Designing a minibinder for a bacterial Peptidase S24

Target sequence: MRNPKKLERAAAIQRGLTPVENSNAMLPPGSHPLLARPVPAGFPSPADDYIEGCISLDDYLVRHKEATFFLKVAGDSMRGLAIFDGDLLVVDRALQAVHESVVIAVLDHEFTVKQLLHTPTGYVLHAANPAYPDIVIRPEQELTIWGVVRWAIHRVSV

Starting binder sequence: PSERELRRRFVALAARAFAGDVSVYDELVDVMKGLLENNEAEHGDTQDYKDMLAATERAEATTEPKERKLAMRAAIAETVTFLLNN

Here is the predicted structure of the unmutated complex.
Amino acid sequence: MRNPKKLERAAAIQRGLTPVENSNAMLPPGSHPLLARPVPAGFPSPADDYIEGCISLDDYLVRHKEATFFLKVAGDSMRGLAIFDGDLLVVDRALQAVHESVVIAVLDHEFTVKQLLHTPTGYVLHAANPAYPDIVIRPEQELTIWGVVRWAIHRVSV
Amino acid sequence: PSERELRRRFVALAARAFAGDVSVYDELVDVMKGLLENNEAEHGDTQDYKDMLAATERAEATTEPKERKLAMRAAIAETVTFLLNN
């Protein structure tokens, strides 16, 4: 009889995943199993029977290690982009902000979290909340993009 | 110095610190301490203030160059967090 775990490892290799070579194999330090999500077929598969690979959240969340910060946000000005009070933001200072980037901006020495819009007439700092007005940047104002927000990590269970 | 002046200097010095200029570290600590002094009466009971204070004191006390770089980056992050939220 063929070993079912050998078949699962062969399938993982075909998908370009890092297979578990034996049941006692150790994951790299600071990594965790990333379980497979099989193609939907109308029934769930046991998650602990198939490992798609491993994940390090440090590697997954952080593109530029020396330029990355984690910040807690307060308030609700960005809830329309699923950024909520108490979320942990992953901010990258090495990325160049582009149109629609969520940014930590400094405007006239005030820090804020906004979506940067590049329009034909200039930049706009857009709140993702209708209770907060857009800020159209005038030429005399000092705008600095402190960093680009790549992730908002939201805890959904206490 | 005024809150506006300290914020302007913080942004400029922090950018230089991230570019690898360690010569600004002492001035940056002084600026962050000035921000803490200006904000103690209004915000001193907040967690963001306490976190900024602790990180700034650690960066001031750390003398080993590799460890001080890490402590300065943490202090800058806590300062941005405080300024963003308050």
């Amino acid at each position: 009889m063929r070993n079912p775990k050998k078949l699962e490892r062969a399938a993982a290799i075909q998908r370009g995943l890092t297979p578990v070579e034996n049941s006692n194999a150790m994951l790299p330090p600071g990594s965790h199993p990333l379980l497979a999500r099989p193609v939907p077929a109308g029934f769930p598969s046991p998650a602990d029977d198939y490992i798609e690979g491993c994940i390090s959240l440090d590697d997954y969340l952080v593109r530029h290690k020396e330029a990355t910060f984690f910040l807690k946000v307060a308030g609700d000005s960005m809830r329309g982009l699923a950024i909520f009070d108490g979320d942990l933001l992953v901010v990258d200072r090495a990325l160049q902000a582009v149109h629609e980037s969520v940014v930590i901006a400094v405007l006239d020495h005030e820090f804020t979290v906004k979506q940067l819009l590049h329009t034909p007439t200039g930049y706009v700092l857009h709140a993702a909340n209708p209770a907060y007005p857009d800020i159209v940047i005038r030429p005399e104002q000092e705008l600095t993009i402190w960093g680009v927000v790549r992730w908002a990590i939201h805890r959904v269970s206490v | 110095p005024s809150e506006r002046e300290l914020r302007r200097r913080f942004v400029a010095l922090a950018a230089r610190a991230f570019a690898g200029d360690v010569s600004v570290y002492d001035e940056l600590v002084d600026v962050m301490k000035g921000l803490l002094e200006n904000n103690e009466a209004e915000h001193g009971d907040t967690q963001d203030y306490k976190d900024m204070l602790a990180a700034t004191e650690r960066a001031e006390a750390t003398t080993e160059p590799k460890e001080r770089k890490l402590a300065m980056r943490a202090a800058i992050a806590e300062t941005v967090t405080f300024l963003l939220n308050n």

All structures and binding effects described here come from computer prediction, not from laboratory measurement.

What happens when the binder takes R to M at position 4 and L to I at position 84?

Result: The design ranks worse. In the binder's first helix, M4 loses the hydrogen bond that arginine makes to target H109. In the fourth helix, I84 keeps target F111 and V113 but trades T112 for I104. Either mutation could be responsible.

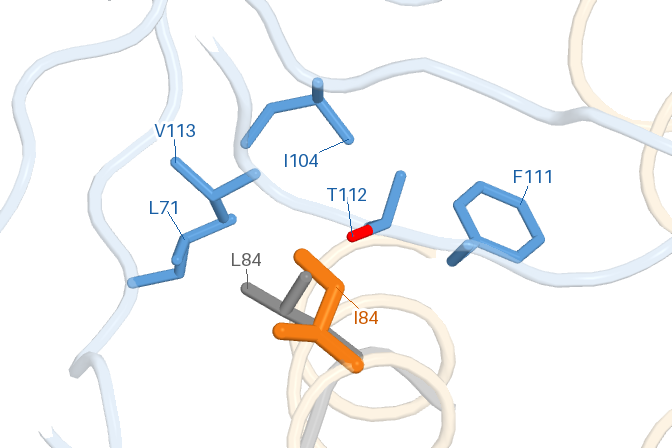
L to I at position 84 beside target I104, F111, T112 and V113, with the old side chain gray, the new one orange and target residues blue. Dashes in these pictures mark polar contacts in a single prediction; the text follows the consensus of the predictions, so the two can differ.

How does V to D at position 80 fare with L to I at position 84?

Result: The predicted effect is strongly negative, and the binder has no reliable placement. V80 normally sits against target L71, F111 and W146. Burying a charge in that nonpolar patch is probably costly, though I84 may contribute.

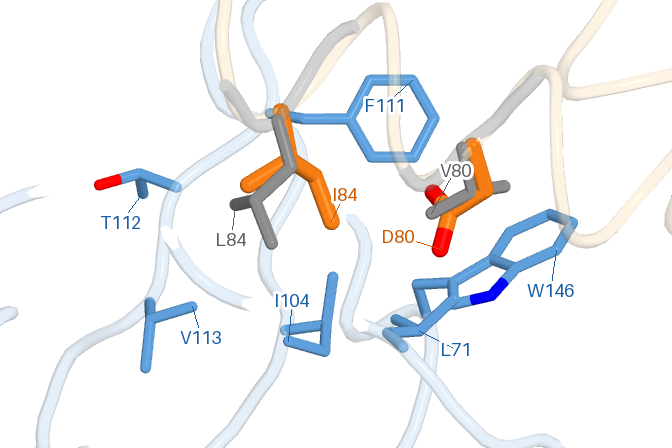
V to D at position 80 and L to I at position 84, laid onto the parent's pose near target L71, F111 and W146.

What about R to K at position 7 and R to E at position 8?

Result: The ranking is essentially unchanged. K7 leaves target H109 but preserves the salt bridge to E110, while E8 still touches H109 and adds a hydrogen bond to it. The parent sequence stays.

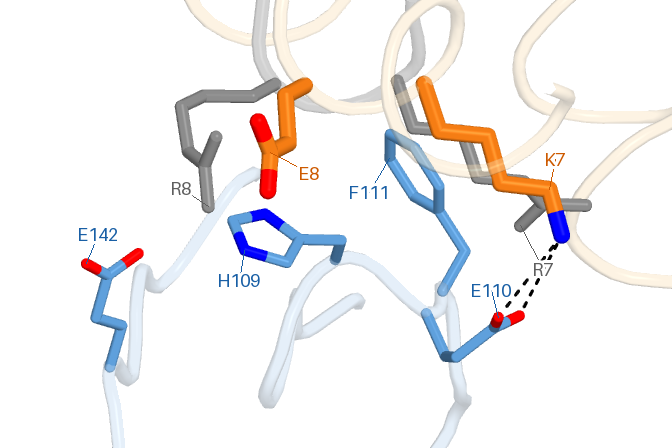
R to K at position 7 and R to E at position 8 near target H109 and E110.

What follows from A to N at position 77 and T to N at position 81?

Result: The pair is predicted to boost binding. N77 keeps alanine's contact with target F69 and adds a hydrogen bond to the F70 backbone. Where threonine only grazes target L71 and K72, N81 rests against both and bonds to the K72 backbone. Amide side chains can satisfy a strand's exposed backbone groups, which plausibly explains the gain. Both mutations enter the parent sequence.

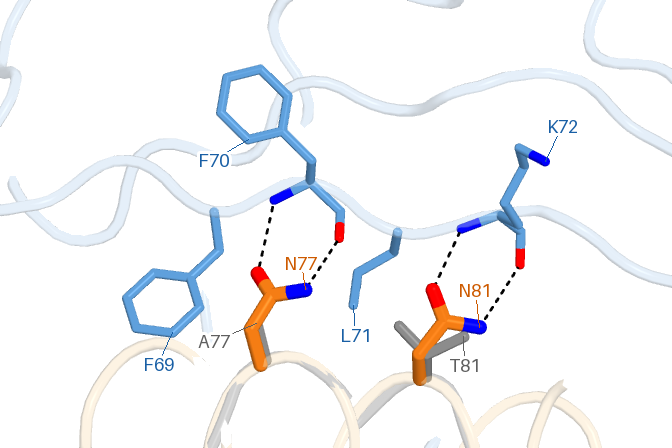
A to N at position 77 and T to N at position 81 along target F69, F70, L71 and K72.

How does the new parent respond to R to H at position 7 and N to L at position 85?

Result: It ranks worse. H7 gives up the salt bridge to target E110 and bonds to the H109 backbone instead. L85 lies against target K72 and A74, but its side chain cannot reproduce asparagine's hydrogen bonds to their backbone.

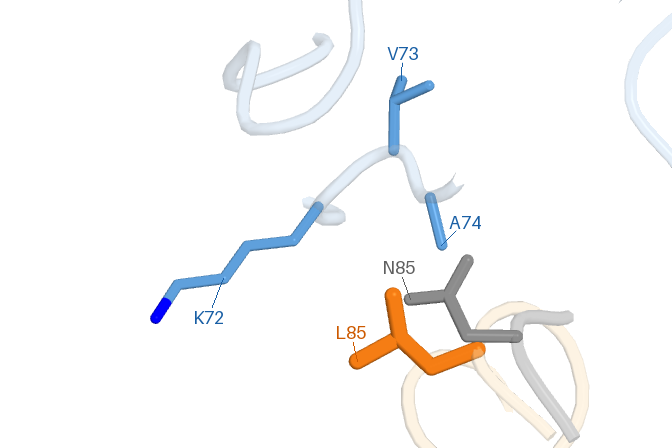
N to L at position 85 beside target K72, V73 and A74.

What comes of F to M at position 18 and R to M at position 73?

Result: Predicted binding holds steady, and neither mutation is kept. M18 covers target F69, R93 and W146 as phenylalanine does. M73 loses arginine's hydrogen bonds to the backbone of target K65, E66 and T68, suggesting that these are dispensable.

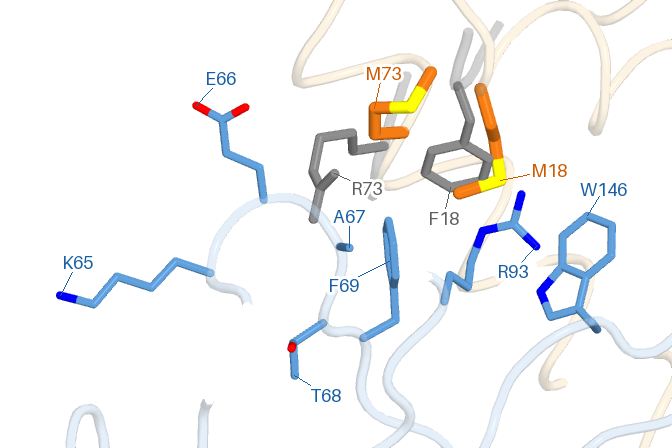
F to M at position 18 and R to M at position 73, with target K65, E66, T68, F69, R93 and W146.

And R to H at position 7 with N to F at position 85?

Result: The design ranks level with the parent, which stays. F85 also lacks asparagine's backbone bonds, but spreads across target K72, V73 and A74. H7 now hydrogen-bonds to target E110 too. Since the leucine design shares H7, phenylalanine seems the better of these replacements at 85, perhaps through its broader surface.

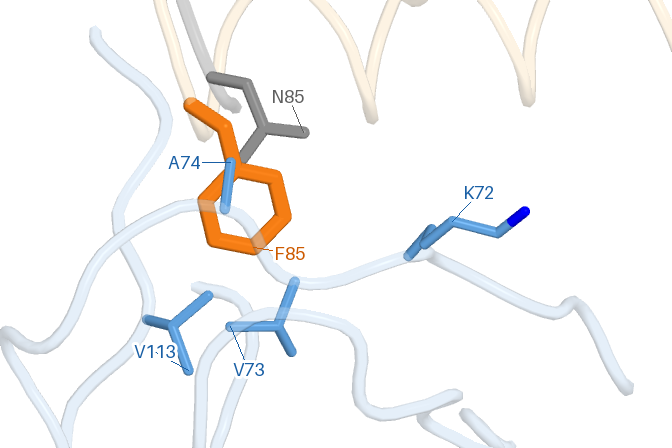
N to F at position 85 near target K72, V73, A74 and V113.

What do R to F at position 73 and N to F at position 81 do?

Result: They are computed to be highly unfavorable. F73 exchanges arginine's backbone bonds for contact with target F69, while F81 loses target L71 and the bond to the K72 backbone. Because the M73 design tolerates losing arginine's bonds, position 81 is the likelier cause.

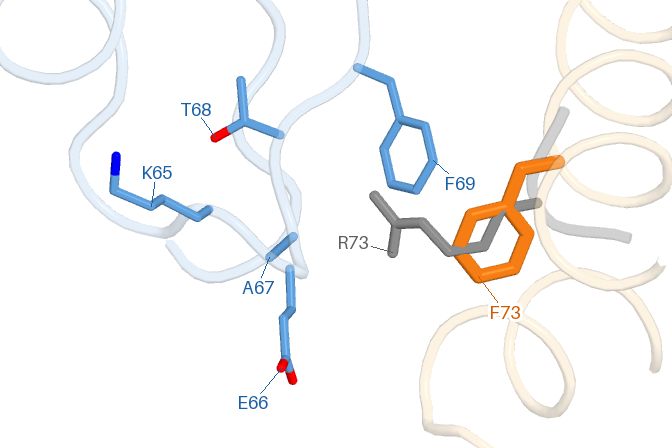
R to F at position 73 beside target K65, E66, T68 and F69.

How do R to T at position 4 and V to Y at position 11 perform?

Result: The design ranks far worse, with no dependable pose from which to read contacts. In the parent, R4 touches target H109 and V11 sits against F111. Tyrosine may be too large for valine's place, but its effect is not isolated.

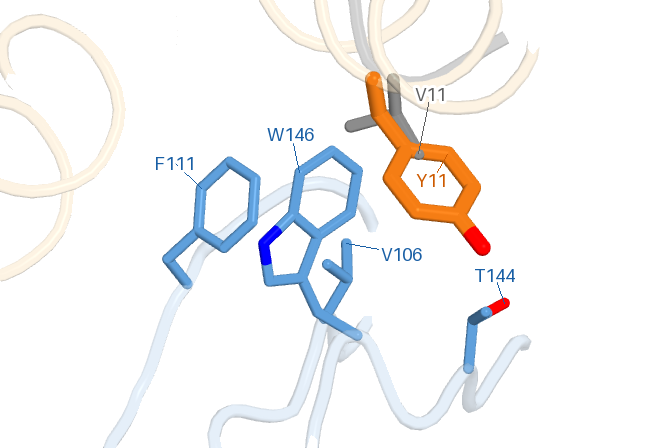
V to Y at position 11 near target V106, F111, T144 and W146.

What is the effect of I to L at position 76 and L to W at position 84?

Result: The pair is predicted to diminish binding greatly. W84 reaches further across the target, adding K72, V73, I104 and V113. However, L76 loses isoleucine's hold on target F69 and W146, and binder N81 loses its backbone bond. The large ring may gain its contacts at its neighbors' expense.

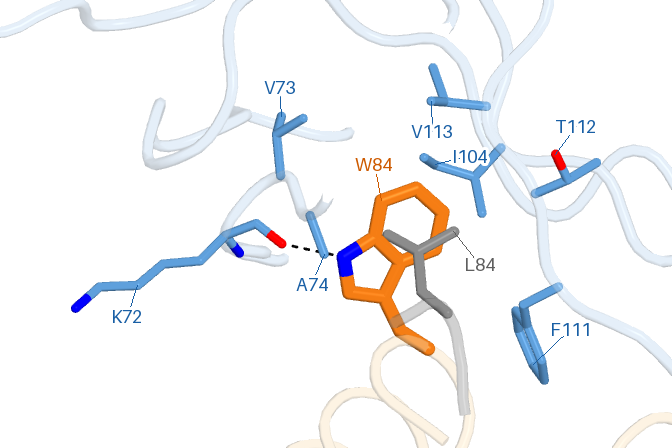
L to W at position 84 among target K72, V73, I104, F111, T112 and V113.

Where do A to D at position 14 and F to M at position 18 lead?

Result: The predicted effect is strongly positive. Alanine simply touches target W146, whereas D14 hydrogen-bonds to it and forms a salt bridge with R93. M18 keeps target F69 and R93, trading W146 for A67. Unlike at position 80, aspartate finds polar partners here, which probably drives the gain, although M18 may help. Both mutations join the parent sequence.

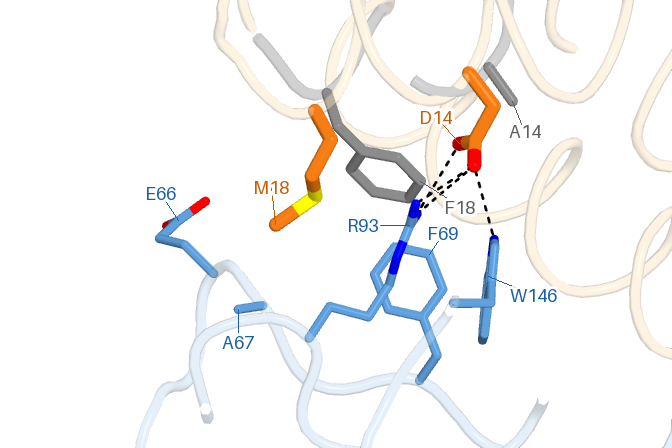
A to D at position 14 and F to M at position 18, with target A67, F69, R93 and W146.

What changes with D to E at position 14 and N to T at position 81?

Result: The design is computed to be unfavorable. E14 retains the bonds to target R93 and W146, though binder M18 loses target A67 and R93. T81 no longer bonds to the target's K72 backbone. The longer acid, the missing amide or both may be at fault.

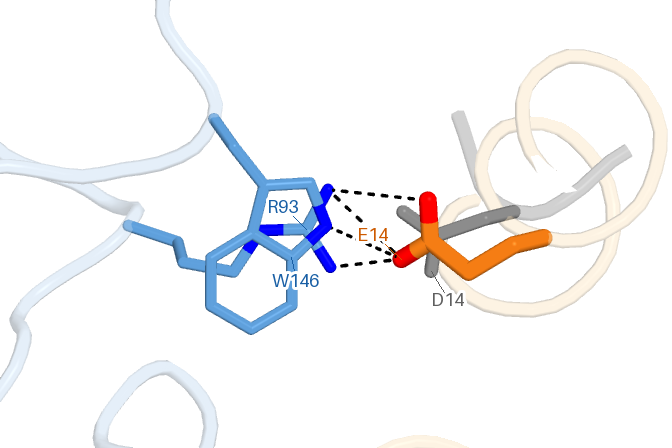
D to E at position 14 beside target R93 and W146.

How about R to N at position 8 and R to W at position 73?

Result: The predicted effect is neutral, so the parent stays. N8 hardly reaches target H109. W73 loses the salt bridge to target E66 and the bonds to K65 and T68, but keeps the E66 backbone bond and leans on F69. Both positions appear tolerant.

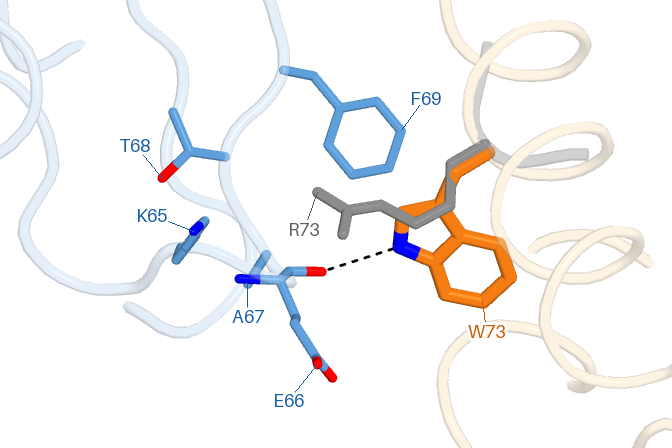
R to W at position 73 near target K65, E66, T68 and F69.

What happens with V to Y at position 11 and N to Q at position 77?

Result: Predicted binding falls sharply. Q77 preserves asparagine's contacts, including the bond to the target's F70 backbone. Y11 keeps target V106 but leaves F111 to bond with T144. Both designs containing Y11 fare badly, which points toward tyrosine without clearing glutamine.

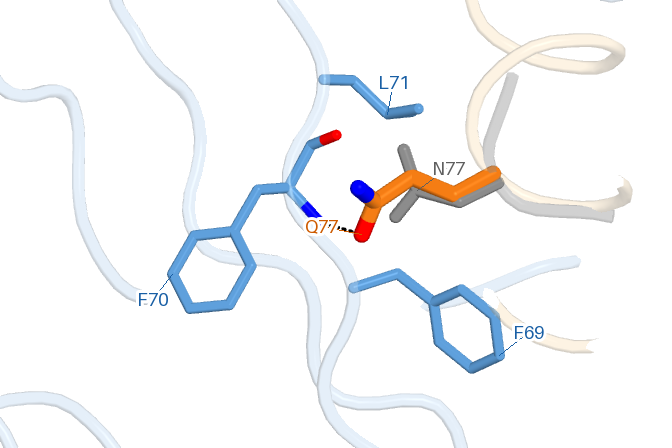
N to Q at position 77 beside target F69, F70 and L71.

How does D to Y at position 14 fare alongside N to Y at position 77?

Result: The design ranks far worse. Y14 touches target W146 but loses the hydrogen bond to it and the salt bridge to R93. Y77 keeps target F69 but loses the F70 backbone bond. Aromatic contact seems a poor substitute for these polar links taken together.

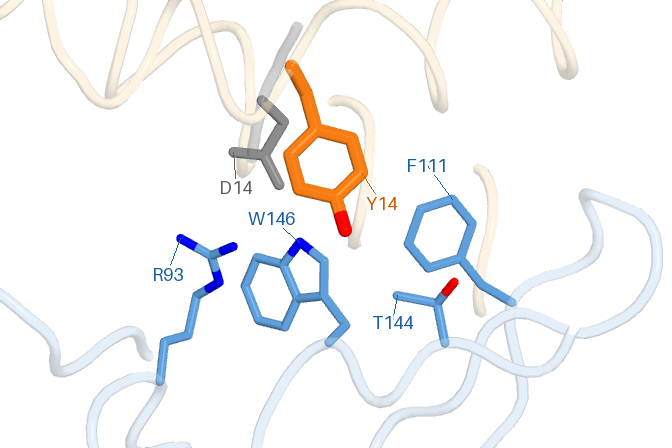
D to Y at position 14 near target R93, F111 and W146.

What results from F to Y at position 10 and N to Q at position 81?

Result: The ranking barely moves, and the parent stays. Y10 rests on target F111 just as phenylalanine does. Q81 keeps the amide's bond to the target's K72 backbone, although binder N85 loses its own backbone bonds.

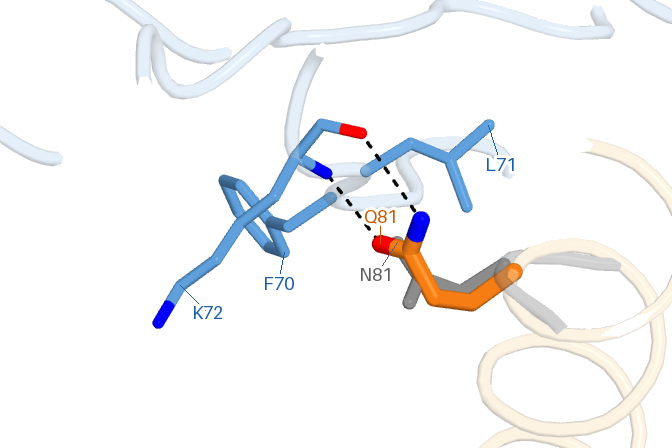
N to Q at position 81 beside target F70, L71 and K72.

The best design overall carries A to D at position 14, F to M at position 18, A to N at position 77 and T to N at position 81. It ranks far better than the start, and its interface is predicted with confidence.

Final binder sequence: PSERELRRRFVALDARAMAGDVSVYDELVDVMKGLLENNEAEHGDTQDYKDMLAATERAEATTEPKERKLAMRAAINETVNFLLNN

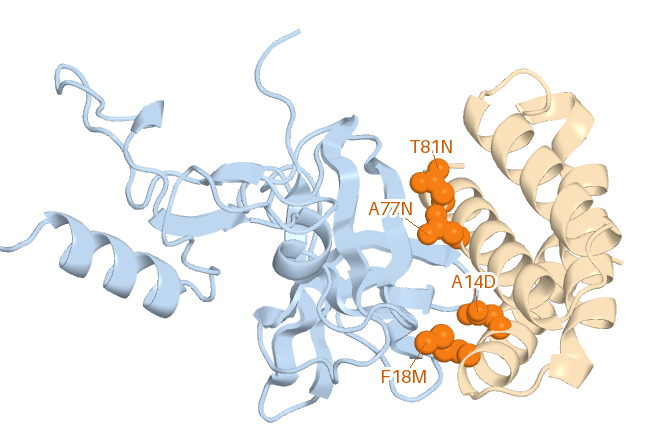
The final complex, with the target pale blue, the binder pale orange and side chains that differ from the start as orange spheres.

The predictions favor a nonpolar center edged by well-placed polar groups. Binder F10, V11, I76, V80, L83 and L84 cover the target patch around F69, L71, V106, F111 and W146. Beside it, the best choices seen are aspartate at 14, facing target R93 and W146, with methionine at 18, and amides at 77 and 81 that bond to the target's F70 and K72 backbone. Binder positions 8 and 73 accept varied side chains.

Since mutations come in pairs, individual blame remains an inference. Still, the predictions argue against a charge at binder position 80, large aromatics at 11, 14, 77, 81 or 84, and departures from I76 and L84.